User: The target is the sulfur carrier subunit of molybdopterin synthase from Mucor, and the binder is a nanobody.

Target: MVDYIKVLYFAGVKDVTCKESEDVEIPADNWTLSDLTTLLITKYGDKLKELLSMSMYAIDMDYVEKDKESTTILKPNAEVAIIPPVSGG

Starting nanobody: EVQLVESGGGLVQPGGSLRLSCAASGRTISDYYIGWFRQAPGQEREFVALILPGGGTTDYSDSAKGRFTISRDNAKNTVYLQMNSLKPEDTGVYFCAAYSSGDPYKSYWGQGTQVTVSS

Predicted starting complex, target first:
């Protein structure tokens, strides 16, 4: 059985991925937000890398601090939103 | 520091096959995400395939799915891209890149290998 999360893309992130959301397979190991970041950058390249560096993750509506990304484990069926920075409105 | 060298490119007829290699030095890459990308003249670099460390999970672009297979040989510190049923639109320079979840924003790139599919 393969476990998944749903990644939600907004604003400029959606423009780079050309998707509103994506189901992402979780390996059997304890996969973190840093692992998700690495996968997304590997898949979508430098444009997404720049946006992610300025964005925050929210898991099930709760923001995750960037210094906690390497220790935040992704659970099956989590909804992970990528929230780009709000610049002037 | 990781250094990557791609090889195995060349000229091939449509329908043919090539196997690209991404040989790493400086550090072992068994714990790295490895991606293959390609860039045709006048176009942006596009994703082709990736392989995760651990369980060997892979992903492919729509154009590669079913025709290309990414694999790794950790004993040789090398990642491969087997390309079958090649088409002229597969022509381009193929790059491999390495990423670590310990520092996701730092990437290491090879110099690329040319693949030309033409009759």
């Amino acid at each position: 059985m393969v476990d998944y999360i749903k990644v939600l893309y907004f604003a400029g992130v959606k423009d780079v991925t050309c998707k509103e959301s994506e189901d992402v397979e979780i390996p059997a190991d304890n996969w973190t937000l840093s692992d998700l970041t690495t996968l997304l950058i590997t898949k979508y390249g430098d444009k997404l890398k720049e946006l992610l560096s300025m964005s925050m993750y929210a898991i099930d509506m709760d923001y995750v601090e960037k210094d906690k990304e390497s220790t935040t484990i992704l659970k099956p069926n989590a909804e992970v939103a990528i929230i780009p920075p709000v610049s002037g409105g | 520091e990781v250094q990557l060298v791609e090889s195995g490119g060349g000229l091939v007829q449509p329908g043919g096959s090539l196997r690209l290699s991404c040989a790493a030095s400086g550090r072992t890459i068994s714990d790295y995400y490895i991606g293959w990308f390609r860039q045709a003249p006048g176009q942006e670099r596009e994703f082709v395939a990736l392989i995760l460390p651990g369980g060997g999970t892979t992903d492919y672009s729509d154009s590669a799915k079913g025709r290309f297979t990414i694999s790794r040989d950790n004993a040789k510190n090398t990642v491969y891209l087997q390309m079958n049923s090649l088409k002229p639109e597969d022509t381009g320079v193929y790059f491999c890149a390495a990423y670590s979840s310990g520092d996701p924003y730092k990437s290491y790139w090879g110099q690329g290998t040319q693949v030309t599919v033409s009759s």

Where is the site?

Advisor: It centers on the target's helical residues from S34 to S53, bordered by strand and loop residues from E22 to W31. All structures and outcomes here are model predictions, not measurements. Numbering is sequential along each chain, without an antibody scheme. Each variant is compared with the template, the best design so far.

User: What does P104→N do in the binder's CDR3?

Advisor: Computed binding goes down. Proline rests against the target's T37 and T38, while the asparagine variant has no reliable pose to explain the drop. The template keeps proline.

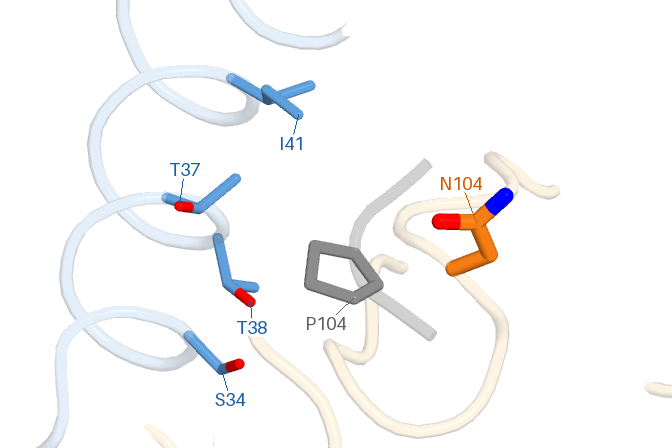
P104→N overlaid on the earlier pose near T37 and T38, with the old side chain gray, the new orange and target residues blue. In every panel, a dashed line is a polar contact in that particular model; some don't hold up in repeat predictions, and the text doesn't count them.

User: And D59→L in CDR2?

Advisor: It is predicted to be very damaging, so aspartate stays. D59 forms a salt bridge with the target's K43, which leucine cannot do. The variant's placement is uncertain, but that bridge probably outweighs any repulsion from the target's nearby E22.

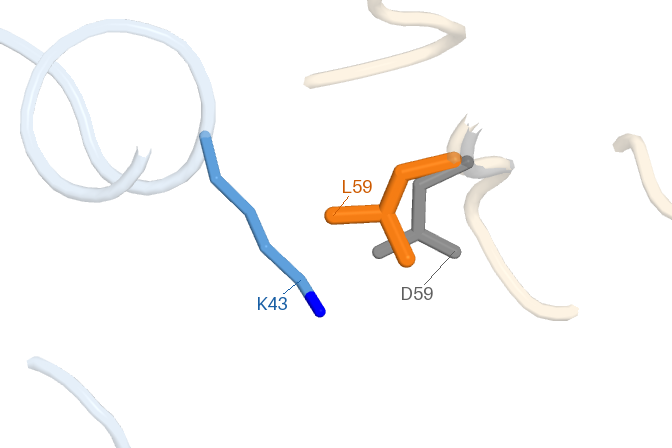
D59→L overlaid on the earlier pose beside target K43.

User: What about L50→F/S101→K?

Advisor: This variant is predicted to bind far more weakly and is dropped. In CDR2, L50 lies against the target's T42 and K43; in CDR3, S101 hydrogen-bonds to its D35. Both replacements are bulkier, but without a dependable pose or separate variants, neither can be singled out.

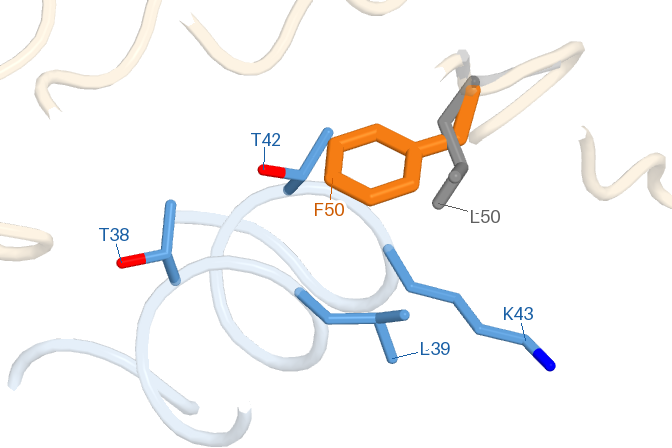
L50→F overlaid on the earlier pose near target L39, T42 and K43.

User: How does S107→G in CDR3 fare?

Advisor: Computed binding goes up, making this the template. Serine only grazes the target's K49, and glycine has no lasting contact. Elsewhere, the binder's Y33 gains packing with T42 and its L50 with L39, while its L52 leaves W31. Removing the side chain may let the nanobody settle closer to the helix.

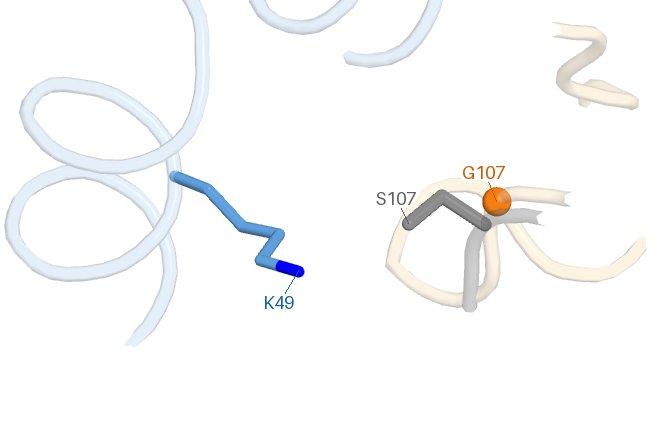
S107→G beside target K49.

User: What happens with P104→Y?

Advisor: It is predicted to be tolerated, with no real gain, so proline stays. Tyrosine gives up the target's T37 and T38 and just brushes K49, while the binder's Y33 and S101 lose their hydrogen bonds to D35. New contacts may compensate: the binder's Y105 reaches T38 and makes a backbone hydrogen bond to K49, and its L52 regains W31.

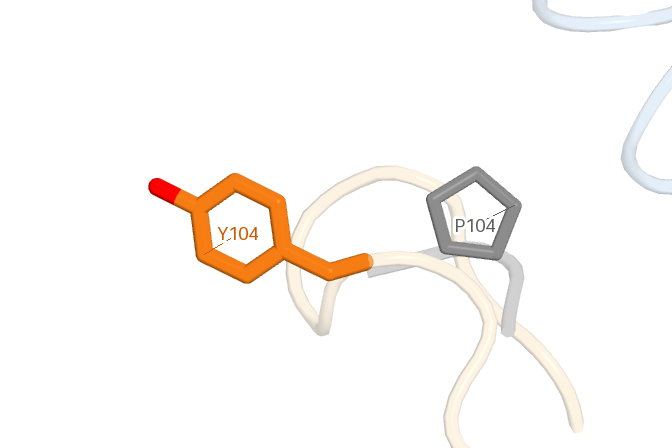
P104→Y, with the old binder overlaid on the new pose and no target residue close enough to draw.

User: And G107→K?

Advisor: Computed binding goes down sharply, and no trustworthy pose emerges. Glycine, which stays, makes no regular contact here. A long, positive side chain may be crowded or repelled near the target's K49.

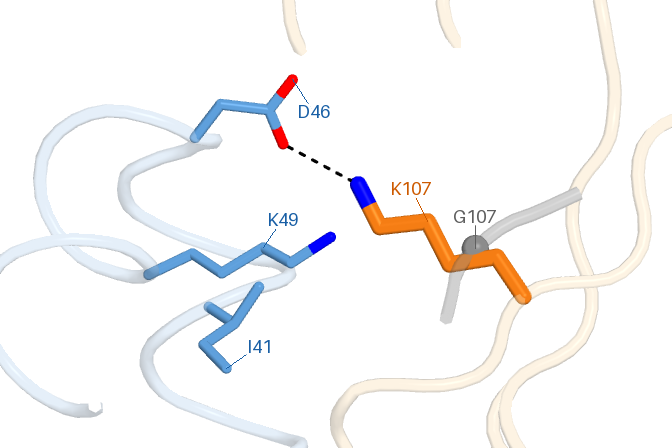
G107→K near target I41, D46 and K49.

User: What does Y99→S/S101→Y do in CDR3?

Advisor: The pair is predicted to diminish binding greatly and is discarded. It removes the ring lying against the target's I41 and T42, and puts a large ring where serine bonds to D35. The new pose is unresolved, and either mutation could be responsible.

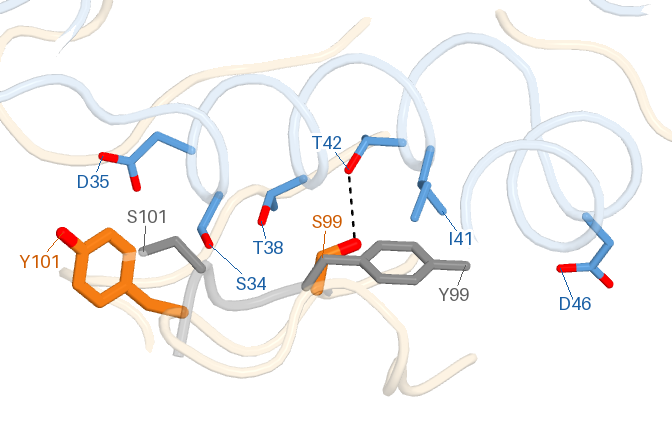
Y99→S/S101→Y near target D35, I41 and T42.

User: How about G54→R/Y99→N?

Advisor: This variant is predicted to bind more tightly and becomes the template. Asparagine trades tyrosine's packing against the target's I41 and T42 for a hydrogen bond to T42, a natural match for a small amide. Position 54, in CDR2, has no consistent contact before or after. Since the mutations arrive together, the credit cannot be divided.

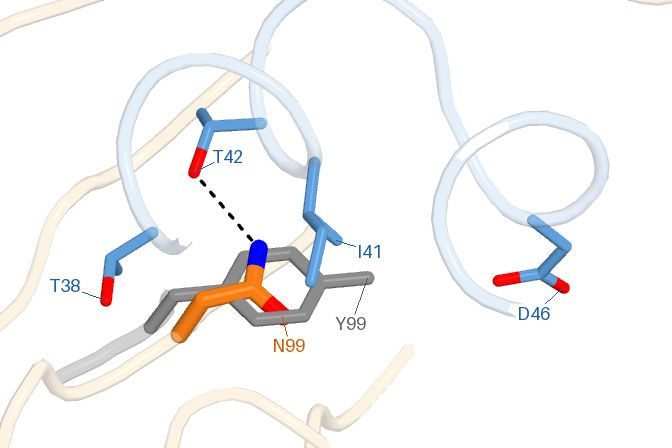
Y99→N near target I41 and T42.

User: What about P104→S?

Advisor: It is predicted to be strongly damaging, and the template stands. Serine leaves the target's T37 and T38 and scarcely reaches K49. Despite some new contacts around W31 and D35, the binder's S101 loses D35 and its framework F37 loses G45. A more flexible loop may be the cause.

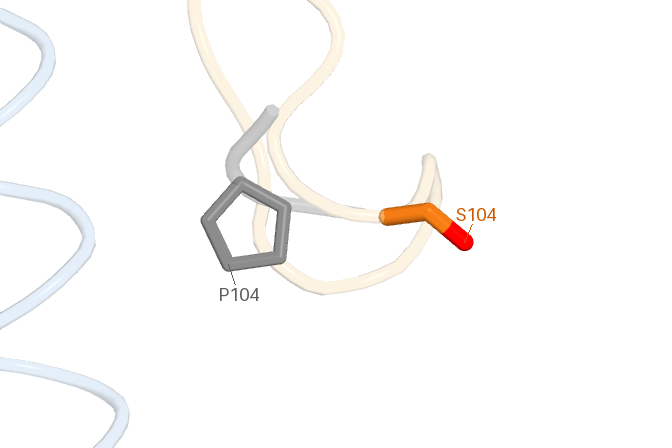
P104→S, with the old binder overlaid on the new pose and no target residue close enough to draw.

User: And P104→L/G107→I?

Advisor: Computed binding goes down steeply, so neither is kept. Leucine holds the target's T38 but not T37, and isoleucine meets I41. Among other shifts, the binder's L50 loses K43 and its F37 loses G45. The added bulk may displace the nanobody, though each mutation's share is unknown.

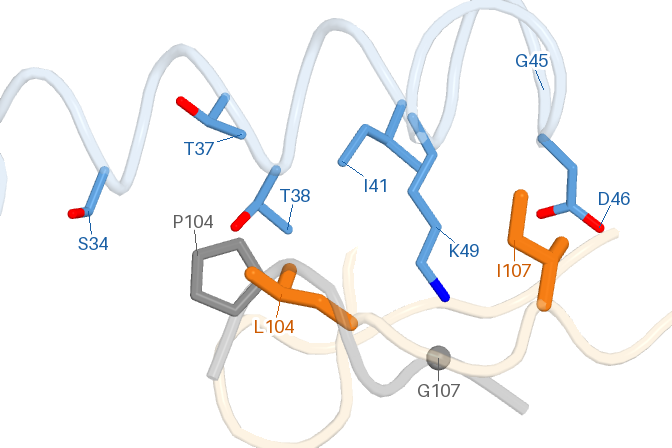
P104→L/G107→I near target T37, T38, I41 and K49.

User: What does P104→Q give?

Advisor: The variant is predicted to bind much more weakly and is set aside. Glutamine finds no stable contact in place of the target's T37 and T38. The binder's S101 shifts toward S34 and T38, losing its bond to D35. Proline may help shape the loop, although tyrosine's result shows it is not indispensable.

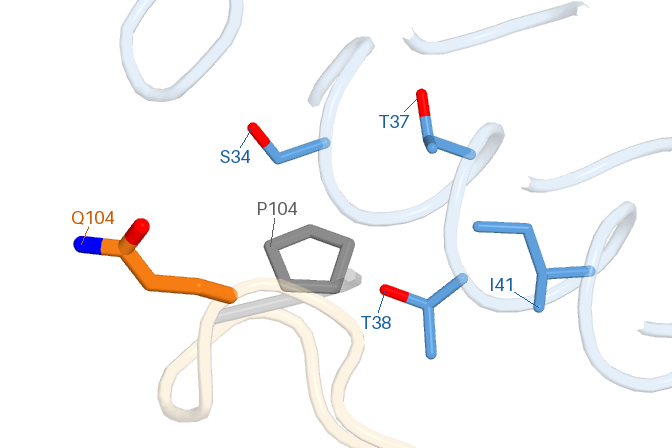
P104→Q near target S34, T37 and T38.

User: How does Y105→T in CDR3 fare?

Advisor: It is predicted to diminish binding severely, so tyrosine stays. The ring spans the target's T37, I41, K49, L52 and S53, and its hydroxyl can supply the hydrogen bond to that L52's backbone. Threonine retains only K49, apparently too short to cover the patch. The binder's framework E44 also loses its salt bridge with K47.

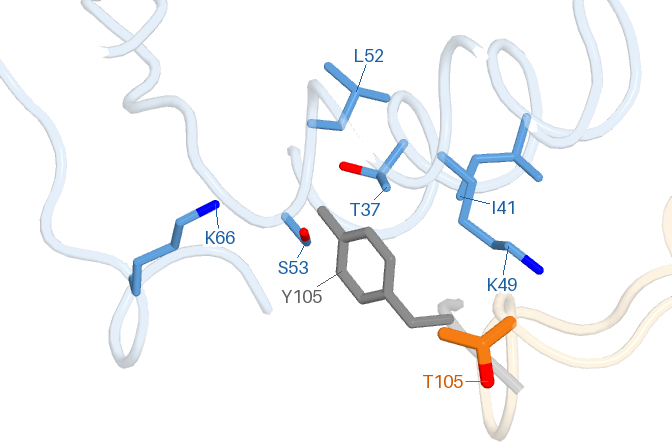
Y105→T near target T37, I41, K49, L52 and S53.

User: What about Y33→F/L50→F?

Advisor: Computed binding goes down a long way, and the template is unchanged. At CDR1 position 33, phenylalanine preserves the packing but lacks the hydroxyl that bonds to the target's W31 and D35. F50 touches L39, T42 and K43 just as leucine does. The lost bonds are a plausible cause, but L50→F appears in an earlier weakened pair too.

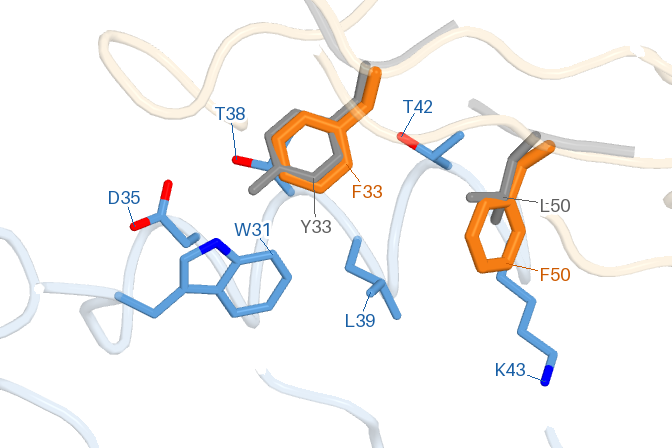
Y33→F/L50→F near target W31, D35, L39, T42 and K43.

User: And N99→H?

Advisor: It is predicted to be damaging, so asparagine remains. Histidine keeps the hydrogen bond to the target's T42 and adds packing with I41, but the binder's L50 loses L39 and T42, and its F37 loses G45. The bond alone seems insufficient if neighboring contacts slip.

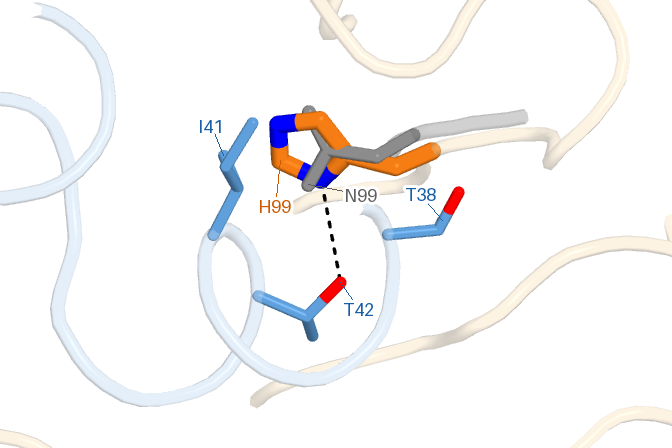
N99→H near target I41 and T42.

User: What does G102→R do in CDR3?

Advisor: It is predicted to boost binding and joins the template. Neither glycine nor arginine touches the target consistently, so the contacts do not explain the gain.

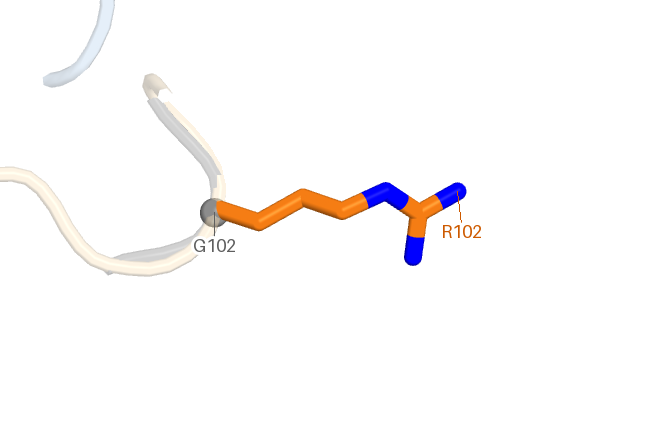
G102→R, with no target residue close enough to draw.

User: And S100→Q, in the same loop?

Advisor: Computed binding is essentially unchanged, and serine stays. Both side chains merely skim the target's T38, so the extra length appears to add nothing.

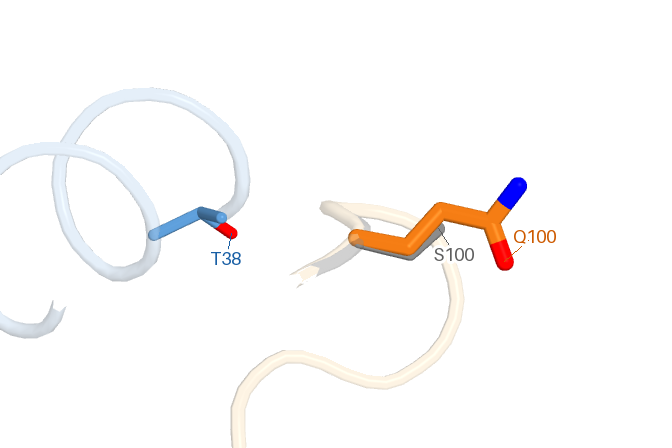
S100→Q beside target T38.

User: How about N99→G?

Advisor: This variant is predicted to bind far more weakly and is not carried forward. Glycine loses the hydrogen bond to the target's T42 and hardly reaches T38, while the binder's P104 picks up S34. Having no side chain probably leaves a gap against the helix.

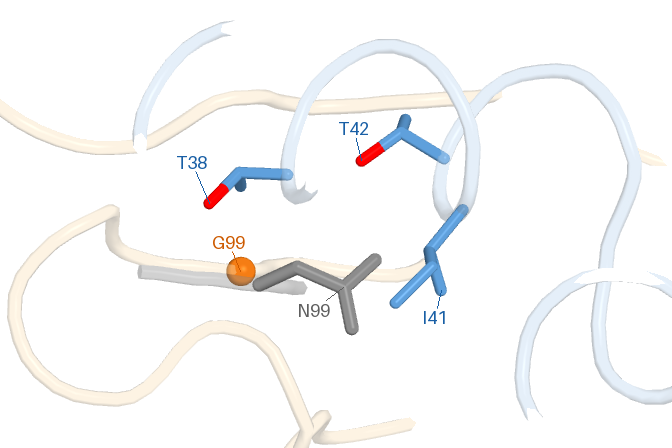
N99→G near target T38, I41 and T42.

User: What happens with L52→Y in the binder's CDR2?

Advisor: It is predicted to be advantageous and enters the template. Leucine contacts the target's P27 and L39. Tyrosine keeps both, adds E25 and W31, and hydrogen-bonds to the E25 backbone. A ring with a polar tip seems well suited to this hydrophobic patch beside a strand.

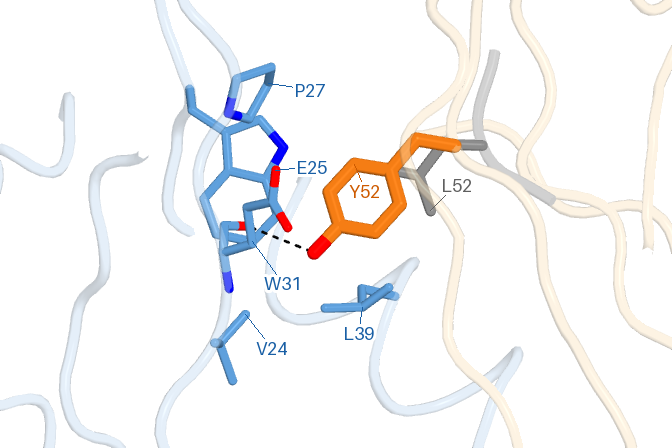
L52→Y near target E25, P27, W31 and L39.

User: Which design is best overall?

Advisor: The one carrying L52→Y/G54→R/Y99→N/G102→R/S107→G, which is predicted to bind far more tightly than the start. In its confidently modelled interface, the binder's R54 also forms a salt bridge with the target's D29.

Final nanobody: EVQLVESGGGLVQPGGSLRLSCAASGRTISDYYIGWFRQAPGQEREFVALIYPRGGTTDYSDSAKGRFTISRDNAKNTVYLQMNSLKPEDTGVYFCAANSSRDPYKGYWGQGTQVTVSS

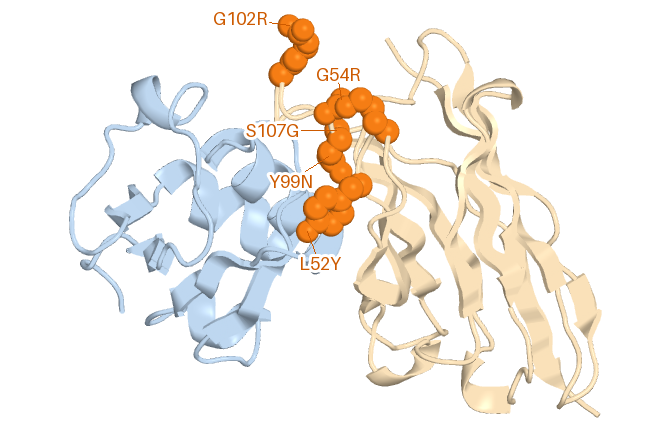
The final complex, with the target pale blue, the binder pale orange and the side chains that differ from the start as orange spheres.

User: So what does this target want from a binder?

Advisor: The predictions favor tyrosines at binder positions 33, 52 and 105, combining broad packing with hydrogen bonds: Y33 to the target's W31 and D35, Y52 to its E25 backbone, and Y105 to its L52 backbone. Along the helix, they favor the binder's compact polar N99 and S101 facing T42 and D35, its L50 and framework F37 and F47 packing around T42 and K43, and its acidic D59 and E44 pairing with K43 and K47. Proline at 104, glycine at 107 and arginine at 102 are also preferred, the last for unclear reasons.

They disfavor removing the charge at binder position 59, shrinking Y105, putting glycine or histidine at 99, serine or an amide at 104, or lysine at 107. Phenylalanine at 33 or 50, bulk at 101 and isoleucine at 107 call for caution, though they appear only in paired mutations.